# Mutating a helical minibinder against a PemK/MazF family toxin

How can a small helical protein recognize a surface that mixes oily side chains with charged groups and exposed backbone? Covering nonpolar atoms is usually favorable, but polar atoms that lose their water need new partners. A site on this type II toxin-antitoxin system PemK/MazF family toxin from Luteibacter poses that problem. All structures and binding effects here are computed, not measured, and may be mistaken.

Target sequence: MGLRSRIRPGMVLVCEFPPQDQIRTGEMTKVRPVVVVNRRMSSRPGLVNVIPISMTPPRVLAPWHVAVPATAMPAGWREKPGTRWAKCDMVATVSIERLRASTRHSRVPVSFVTPETLCAIRTALGYLFEIV

Starting binder: MTRLERLLARREELRQQLRVLFSAYDNKVPVPGGVRAQLRAIERVFNDFLEVQFQISETKAEIAAQ

The two are predicted to dock like this:
């Protein structure tokens, strides 16, 4: 089974975002780690909701910012010191074809956030969707 | 009922279910199966909510394109 058929909530993958999502700053890249929020949608099985992870601290901390341990990052994304932030206000729907387990030539296992971290992300989205 | 109306009603049902589940989890209310069961229930209902949210967005876009 390939990665695309086994995408699950809580996976931390590498996402190649469309150029429009990467404008304006030298700190933003086309490629960045994301957390998968949901299973593949039954109505659109090629799409999934993801949350970008950034080392840039939020300017104003809000309920939709969730700290993610560096150990949850994909291989090659763990080395810099600093807090990783799942910025849930930047949730995006992307094609699963944009997602990779690692950047290149890697056989490392896919990384996951803990169930508790995933629940914190869902609670953060709950603020945005007026659930909480 | 229109498709949009059905989706909006379903979203409200799921929103209310999620409010109950988040509240119980946050307040550490004991449940059969413990915290693991709570997390699985939240995951299931949240996944359904996200799918309905996407379908609402698609349906609104289809209506706007008519």
């Amino acid at each position: 089974m390939g990665l695309r058929s086994r995408i699950r909530p809580g996976m931390v993958l590498v996402c190649e975002f469309p150029p429009q999502d990467q404008i304006r700053t030298g700190e933003m890249t086309k490629v960045r780690p994301v957390v998968v929020v949901n299973r593949r949608m039954s109505s659109r099985p090629g799409l999934v909701n993801v949350i970008p992870i950034s080392m840039t601290p939020p300017r104003v901390l809000a309920p939709w910012h969730v700290a993610v341990p560096a150990t949850a990052m994909p291989a090659g994304w763990r080395e810099k010191p600093g807090t990783r932030w799942a910025k849930c206000d930047m949730v995006a729907t992307v094609s699963i074809e944009r997602l990779r387990a690692s950047t290149r030539h890697s056989r490392v296992p896919v990384s996951f956030v803990t169930p508790e971290t995933l629940c914190a992300i869902r609670t953060a989205l709950g603020y945005l969707f007026e659930i909480v | 009922m229109t498709r949009l109306e059905r989706l909006l009603a379903r979203r409200e049902e799921l929103r209310q279910q999620l409010r109950v589940l988040f509240s119980a989890y946050d307040n550490k209310v004991p449940v059969p199966g413990g915290v693991r069961a709570q997390l699985r229930a939240i995951e299931r209902v949240f996944n359904d909510f996200l799918e309905v949210q996407f379908q609402i967005s698609e349906t609104k876009a289809e209506i706007a394109a008519q």

The binder's first helix lies along the target's C-terminal helix and tail, while its second also reaches the loop around target Met41. Every mutation is in the binder, and each mutant is compared with the reference, the best design so far.

## F54H

Binder Phe54, in the second helix, rests against target Met41, Arg44 and Leu47. With histidine here, the modelled interface deteriorates sharply. His54 retains only Met41, suggesting that a smaller, more polar ring covers this patch poorly.

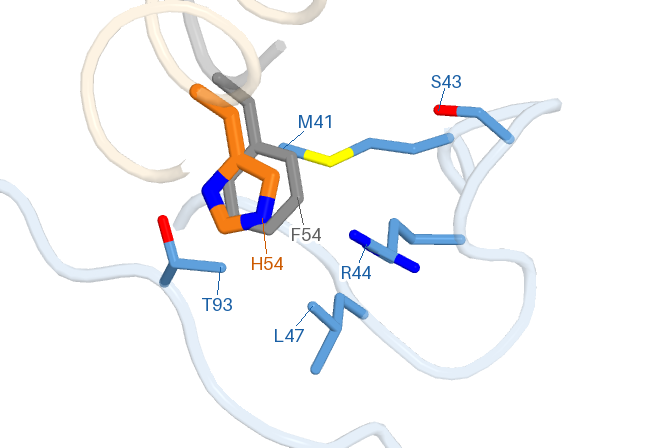
F54H near target Met41, Arg44 and Leu47, with the old side chain gray, the new one orange and target residues blue. Only one of the repeated predictions is pictured each time, with dashes for its possible hydrogen bonds; some don't hold up in repeat predictions, and the text doesn't count them.

## N47D

Binder Asn47, midway along the second helix, touches target Asn38 and Arg39. Aspartate is predicted to bind more tightly, and this mutant becomes the reference. Asp47 keeps the Asn38 contact, while binder Gln53 gains target Phe129 and binder Arg15 loses target Ile131. No steady salt bridge appears yet, but a negative charge plausibly suits the nearby target arginines.

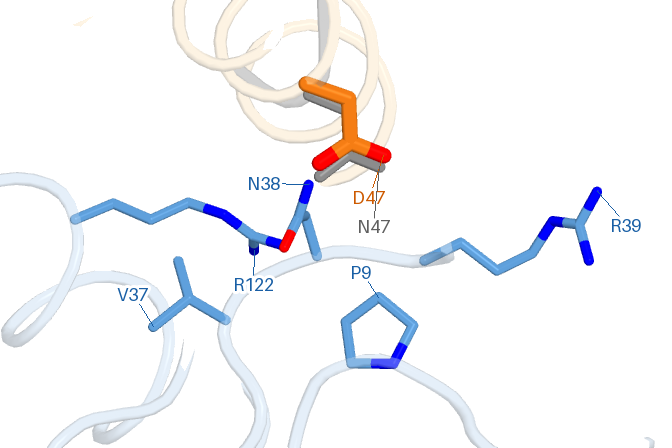
N47D with target Asn38, Arg39 and Arg122.

## F49E

Binder Phe49 lies against target Phe129 and Ile131. Glutamate is predicted to be strongly deleterious. It only grazes those residues, and binder Arg15 and Arg19 lose backbone hydrogen bonds to target Phe129 and Glu130, respectively. The ring probably helps hold the target's tail in place.

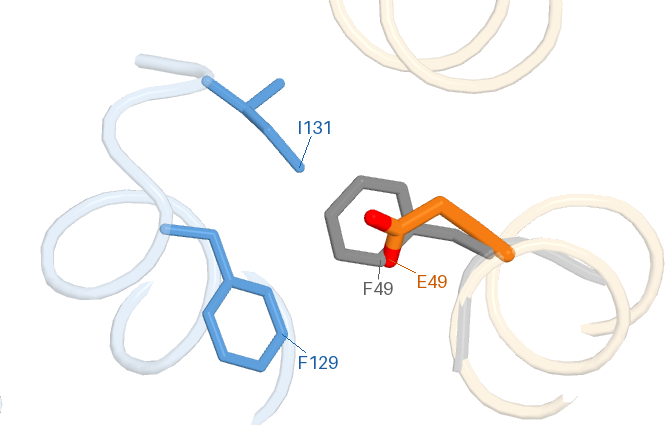
F49E beside target Phe129 and Ile131.

## F54H with Asp47 present

In the current reference, binder Phe54 contacts target Thr93 as well as Met41, Arg44 and Leu47. Histidine in this background is inferior by the score. It touches Met41 and Thr93 and hydrogen-bonds to target Asn49, which apparently does not repay the loss of Arg44 and Leu47.

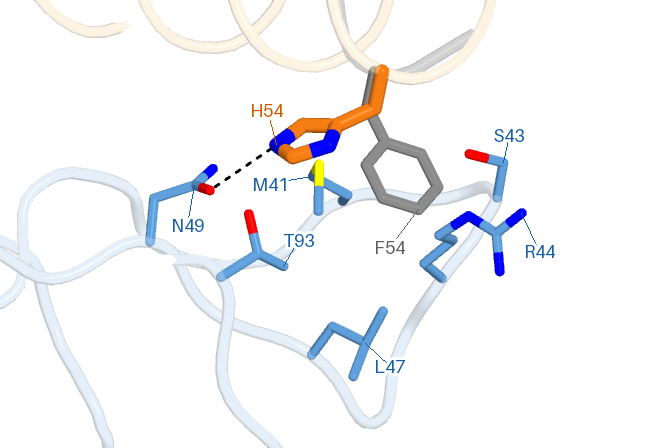
F54H among target Met41, Arg44, Leu47, Asn49 and Thr93.

## E51N

Binder Glu51 touches target Met41 and hydrogen-bonds to the backbone of Ser42 and Ser43 and the Ser43 side chain. With asparagine, predicted binding is greatly reduced. Asn51 bonds to target Asn38 instead, probably lacking the reach and charge to engage the serine loop.

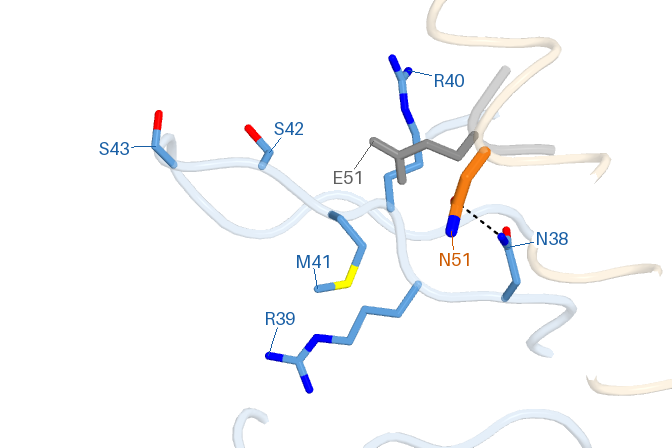
E51N with target Asn38, Met41, Ser42 and Ser43.

## R19Q

Binder Arg19, in the first helix, contacts target Ile131 and hydrogen-bonds to the backbone of Glu130 and Ile131. The glutamine mutant is predicted to bind much more weakly. It keeps the Ile131 interactions but not the Glu130 bond, and binder Arg15 releases the target Phe129 backbone. Arginine's long, branched donor group seems better able to span the tail.

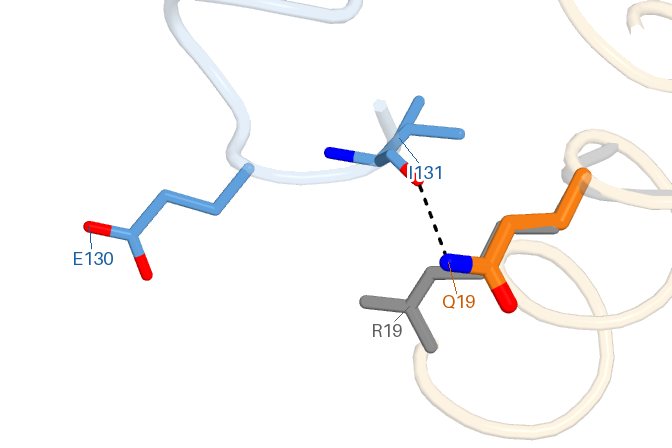
R19Q next to target Glu130 and Ile131.

## D26H

Binder Asp26, late in the first helix, has no consistent contact with the target. With histidine the modelled interface improves, so the reference now carries N47D/D26H. His26 leans against target Thr123 and hydrogen-bonds to it, and binder Arg15 regains target Ile131. The gain likely comes from turning an idle edge position into a contact.

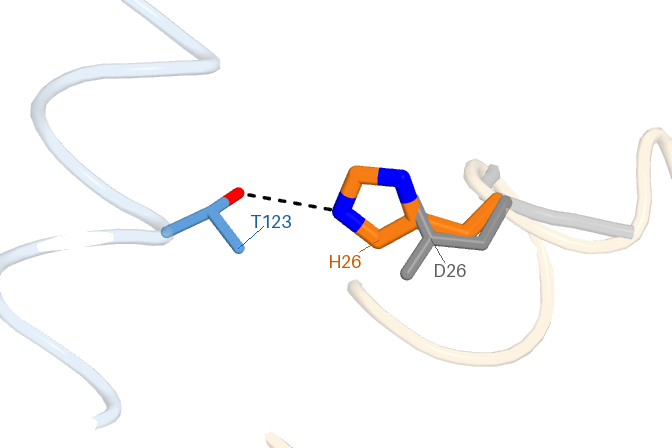
D26H and target Thr123.

## E43I

Binder Glu43, in the second helix, lies alongside target Arg122 and forms a salt bridge with it. The isoleucine mutant is far inferior by the score. Its placement on the target is too uncertain to interpret, though losing the charge pair is a plausible cause.

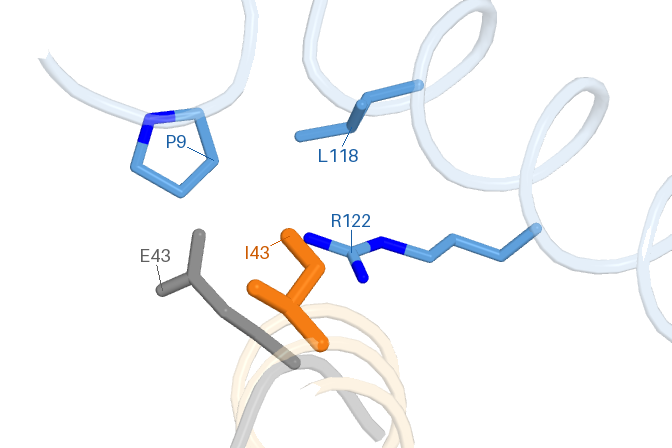
E43I near target Leu118 and Arg122.

## F46L

Binder Phe46 nestles against target Arg122, Leu125 and Phe129. Leucine is predicted to be highly deleterious. It reaches only Arg122; binder Leu39 and Ile42 also lose target Cys119, and binder His26 loses its bond to target Thr123. Hydrophobicity alone seems insufficient without the ring's size.

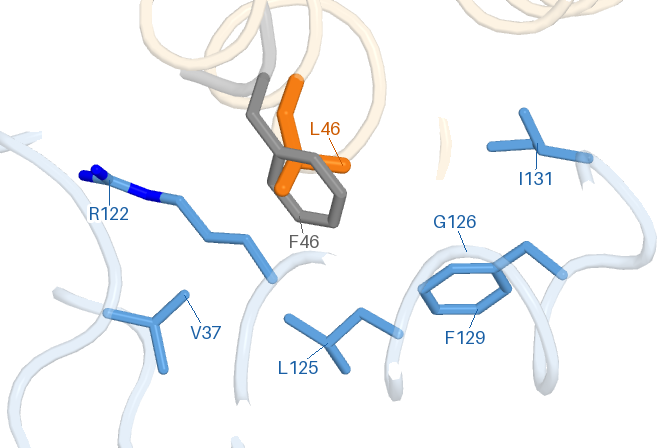
F46L facing target Arg122, Leu125 and Phe129.

## F46N

Asparagine next replaces the same binder ring, which spans target Arg122, Leu125 and Phe129. Predicted binding is again greatly reduced. Asn46 touches and hydrogen-bonds to Arg122 but, like leucine, misses Leu125 and Phe129, so filling that nonpolar space appears to be what matters.

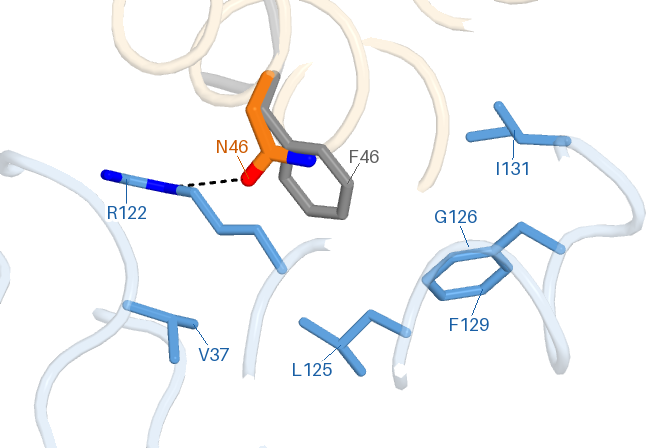
F46N with target Arg122, Leu125 and Phe129.

## L18Y

Binder Leu18, in the first helix, touches target Ile131. On changing it to tyrosine, the modelled interface deteriorates severely. No reliable bound arrangement emerges, so contacts cannot explain the result. Crowding by the larger ring is one possibility.

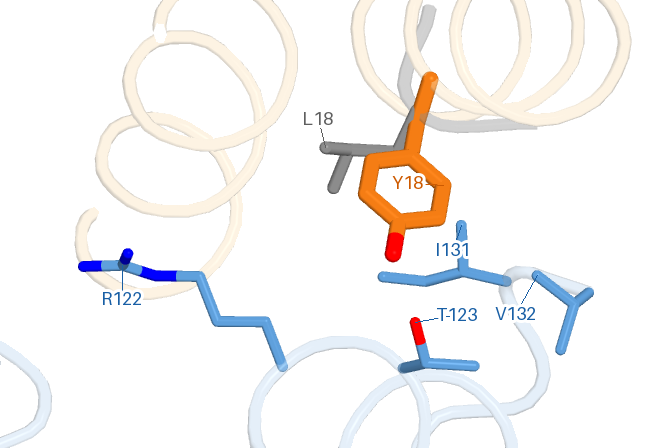
L18Y near target Ile131 and Val132.

## E43F

Binder Glu43, the salt-bridge partner of target Arg122, now becomes phenylalanine. This mutant is predicted to bind far more weakly. The ring spreads over target Pro115, Leu118, Cys119 and Arg122, yet that wider coverage apparently cannot replace the charge pair.

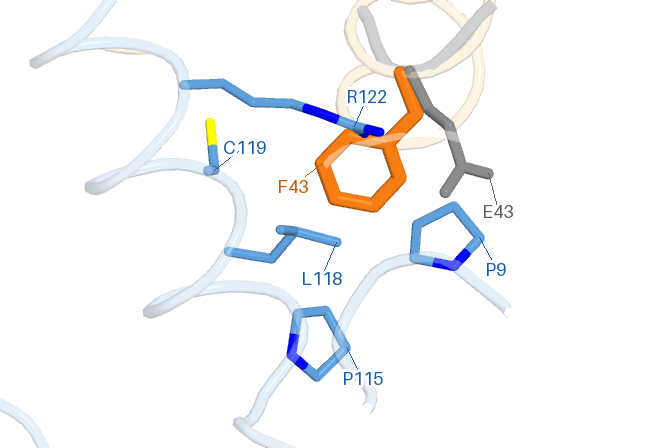
E43F amid target Pro115, Leu118, Cys119 and Arg122.

## L50F

Binder Leu50 sits against target Asn38 and Phe129. Phenylalanine here is inferior by the score. It adds target Val37, Asn49, Val91 and Leu125, but binder Phe46 loses target Phe129. The extra bulk may compete with a neighbor that already fits.

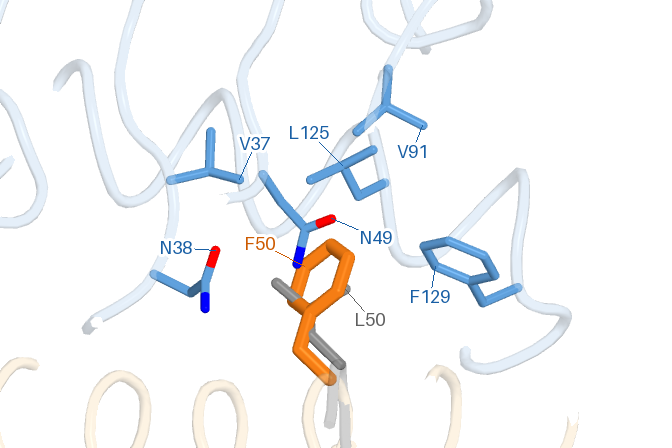
L50F among target Val37, Asn38, Asn49, Val91, Leu125 and Phe129.

## E43Y

Tyrosine takes the place of binder Glu43, which pairs with target Arg122. The mutation is predicted to be strongly deleterious. Tyr43 contacts target Leu118, Cys119 and Arg122 and hydrogen-bonds to the Pro115 backbone. Isoleucine, phenylalanine and tyrosine all lack the negative charge, the simplest explanation for their shared outcome.

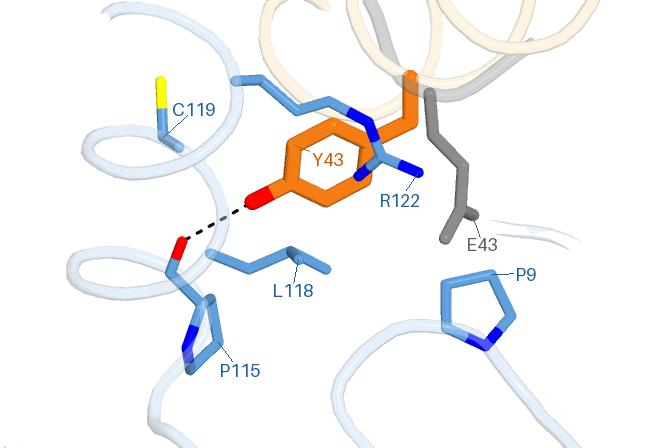
E43Y with target Pro115, Leu118, Cys119 and Arg122.

## Y25L

Binder Tyr25, in the first helix, covers target Cys119. With leucine, predicted binding is reduced. Leu25 scarcely reaches the cysteine, and binder Ile42 loses it too, suggesting that the ring supports a small cluster there.

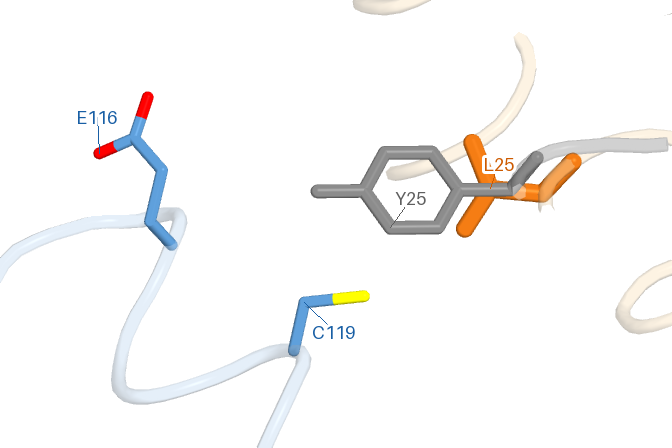
Y25L near target Glu116 and Cys119.

## I42P

Binder Ile42 meets target Cys119 from the second helix. Proline is far inferior by the score. It makes no lasting target contact, and binder Phe22 loses target Arg122. Proline lacks a backbone NH, so it probably disturbs the helix as well as removing a contact.

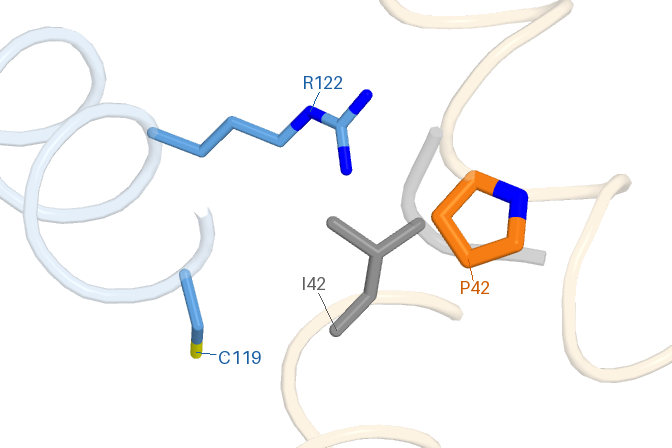
I42P beside target Cys119 and Arg122.

## F49D

Binder Phe49, which adjoins target Phe129 and Ile131, changes to aspartate. The modelled interface deteriorates heavily. Asp49 just brushes Ile131, binder Phe22 and Phe46 lose target Ile131 and Phe129, respectively, and binder Arg19 loses its bond to target Glu130. As with glutamate, an acid seems to unsettle this nonpolar cluster.

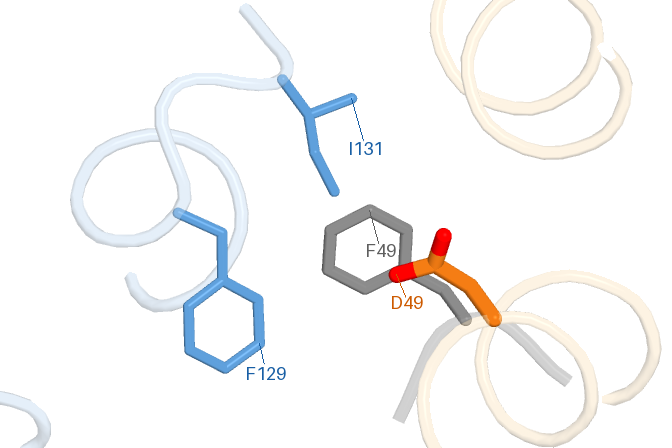
F49D next to target Phe129 and Ile131.

## H26Y

Binder His26 touches and hydrogen-bonds to target Thr123. Tyrosine is predicted to be roughly neutral, and histidine stays. Tyr26 preserves both interactions, so either polar ring appears to serve. Elsewhere, binder Glu43 gains target Pro9, while binder Phe22, Ile42 and Phe46 lose target Val132, Cys119 and Phe129, respectively.

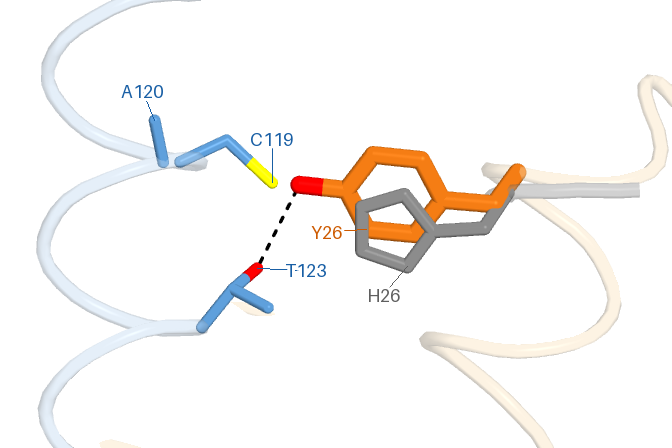
H26Y with target Cys119, Ala120 and Thr123.

## The resulting design

The best design overall is N47D/D26H, predicted to bind much more tightly than the start. In its confidently modelled interface, binder Asp47 also forms a salt bridge with target Arg39.

Final binder: MTRLERLLARREELRQQLRVLFSAYHNKVPVPGGVRAQLRAIERVFDDFLEVQFQISETKAEIAAQ

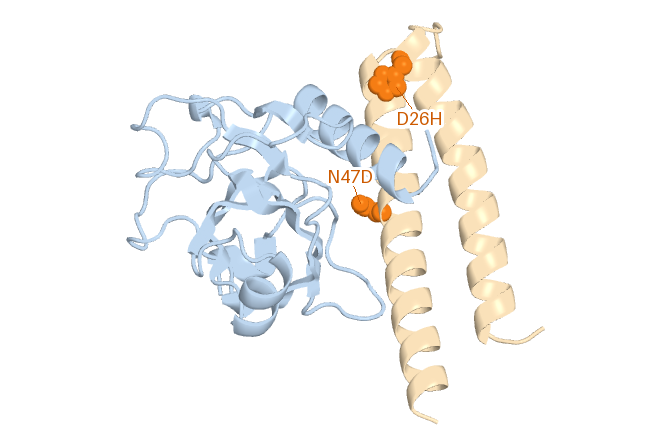
The final complex, with the target pale blue, the binder pale orange and the side chains that differ from the start as orange spheres.

## What this target wants from a binder

The predictions favor a closely fitted nonpolar core. Binder Phe46 and Phe49 supply rings for target Leu125, Phe129 and Ile131, with leucine preferred over the aromatics tried at binder positions 18 and 50. Binder Phe54 covers target Met41 and Leu47, while binder Tyr25 and Ile42 enclose target Cys119. Binder Phe22 also contacts the target's helix and tail, but is untested.

Around that core, they favor specific polar partners: binder Glu43 for target Arg122, binder Asp47 for target Arg39, binder Glu51 for the target's serine loop, and binder Arg19 for the backbone of the target's tail. At binder position 26, a hydrogen-bonding ring, histidine or tyrosine, suits target Thr123.

They disfavor shrinking the core rings or replacing them with acids, shortening the long polar side chains, putting proline in the second helix, and trading the Arg122 salt bridge for nonpolar bulk. In these models, a side chain that touches more of the target can still make a poorer design.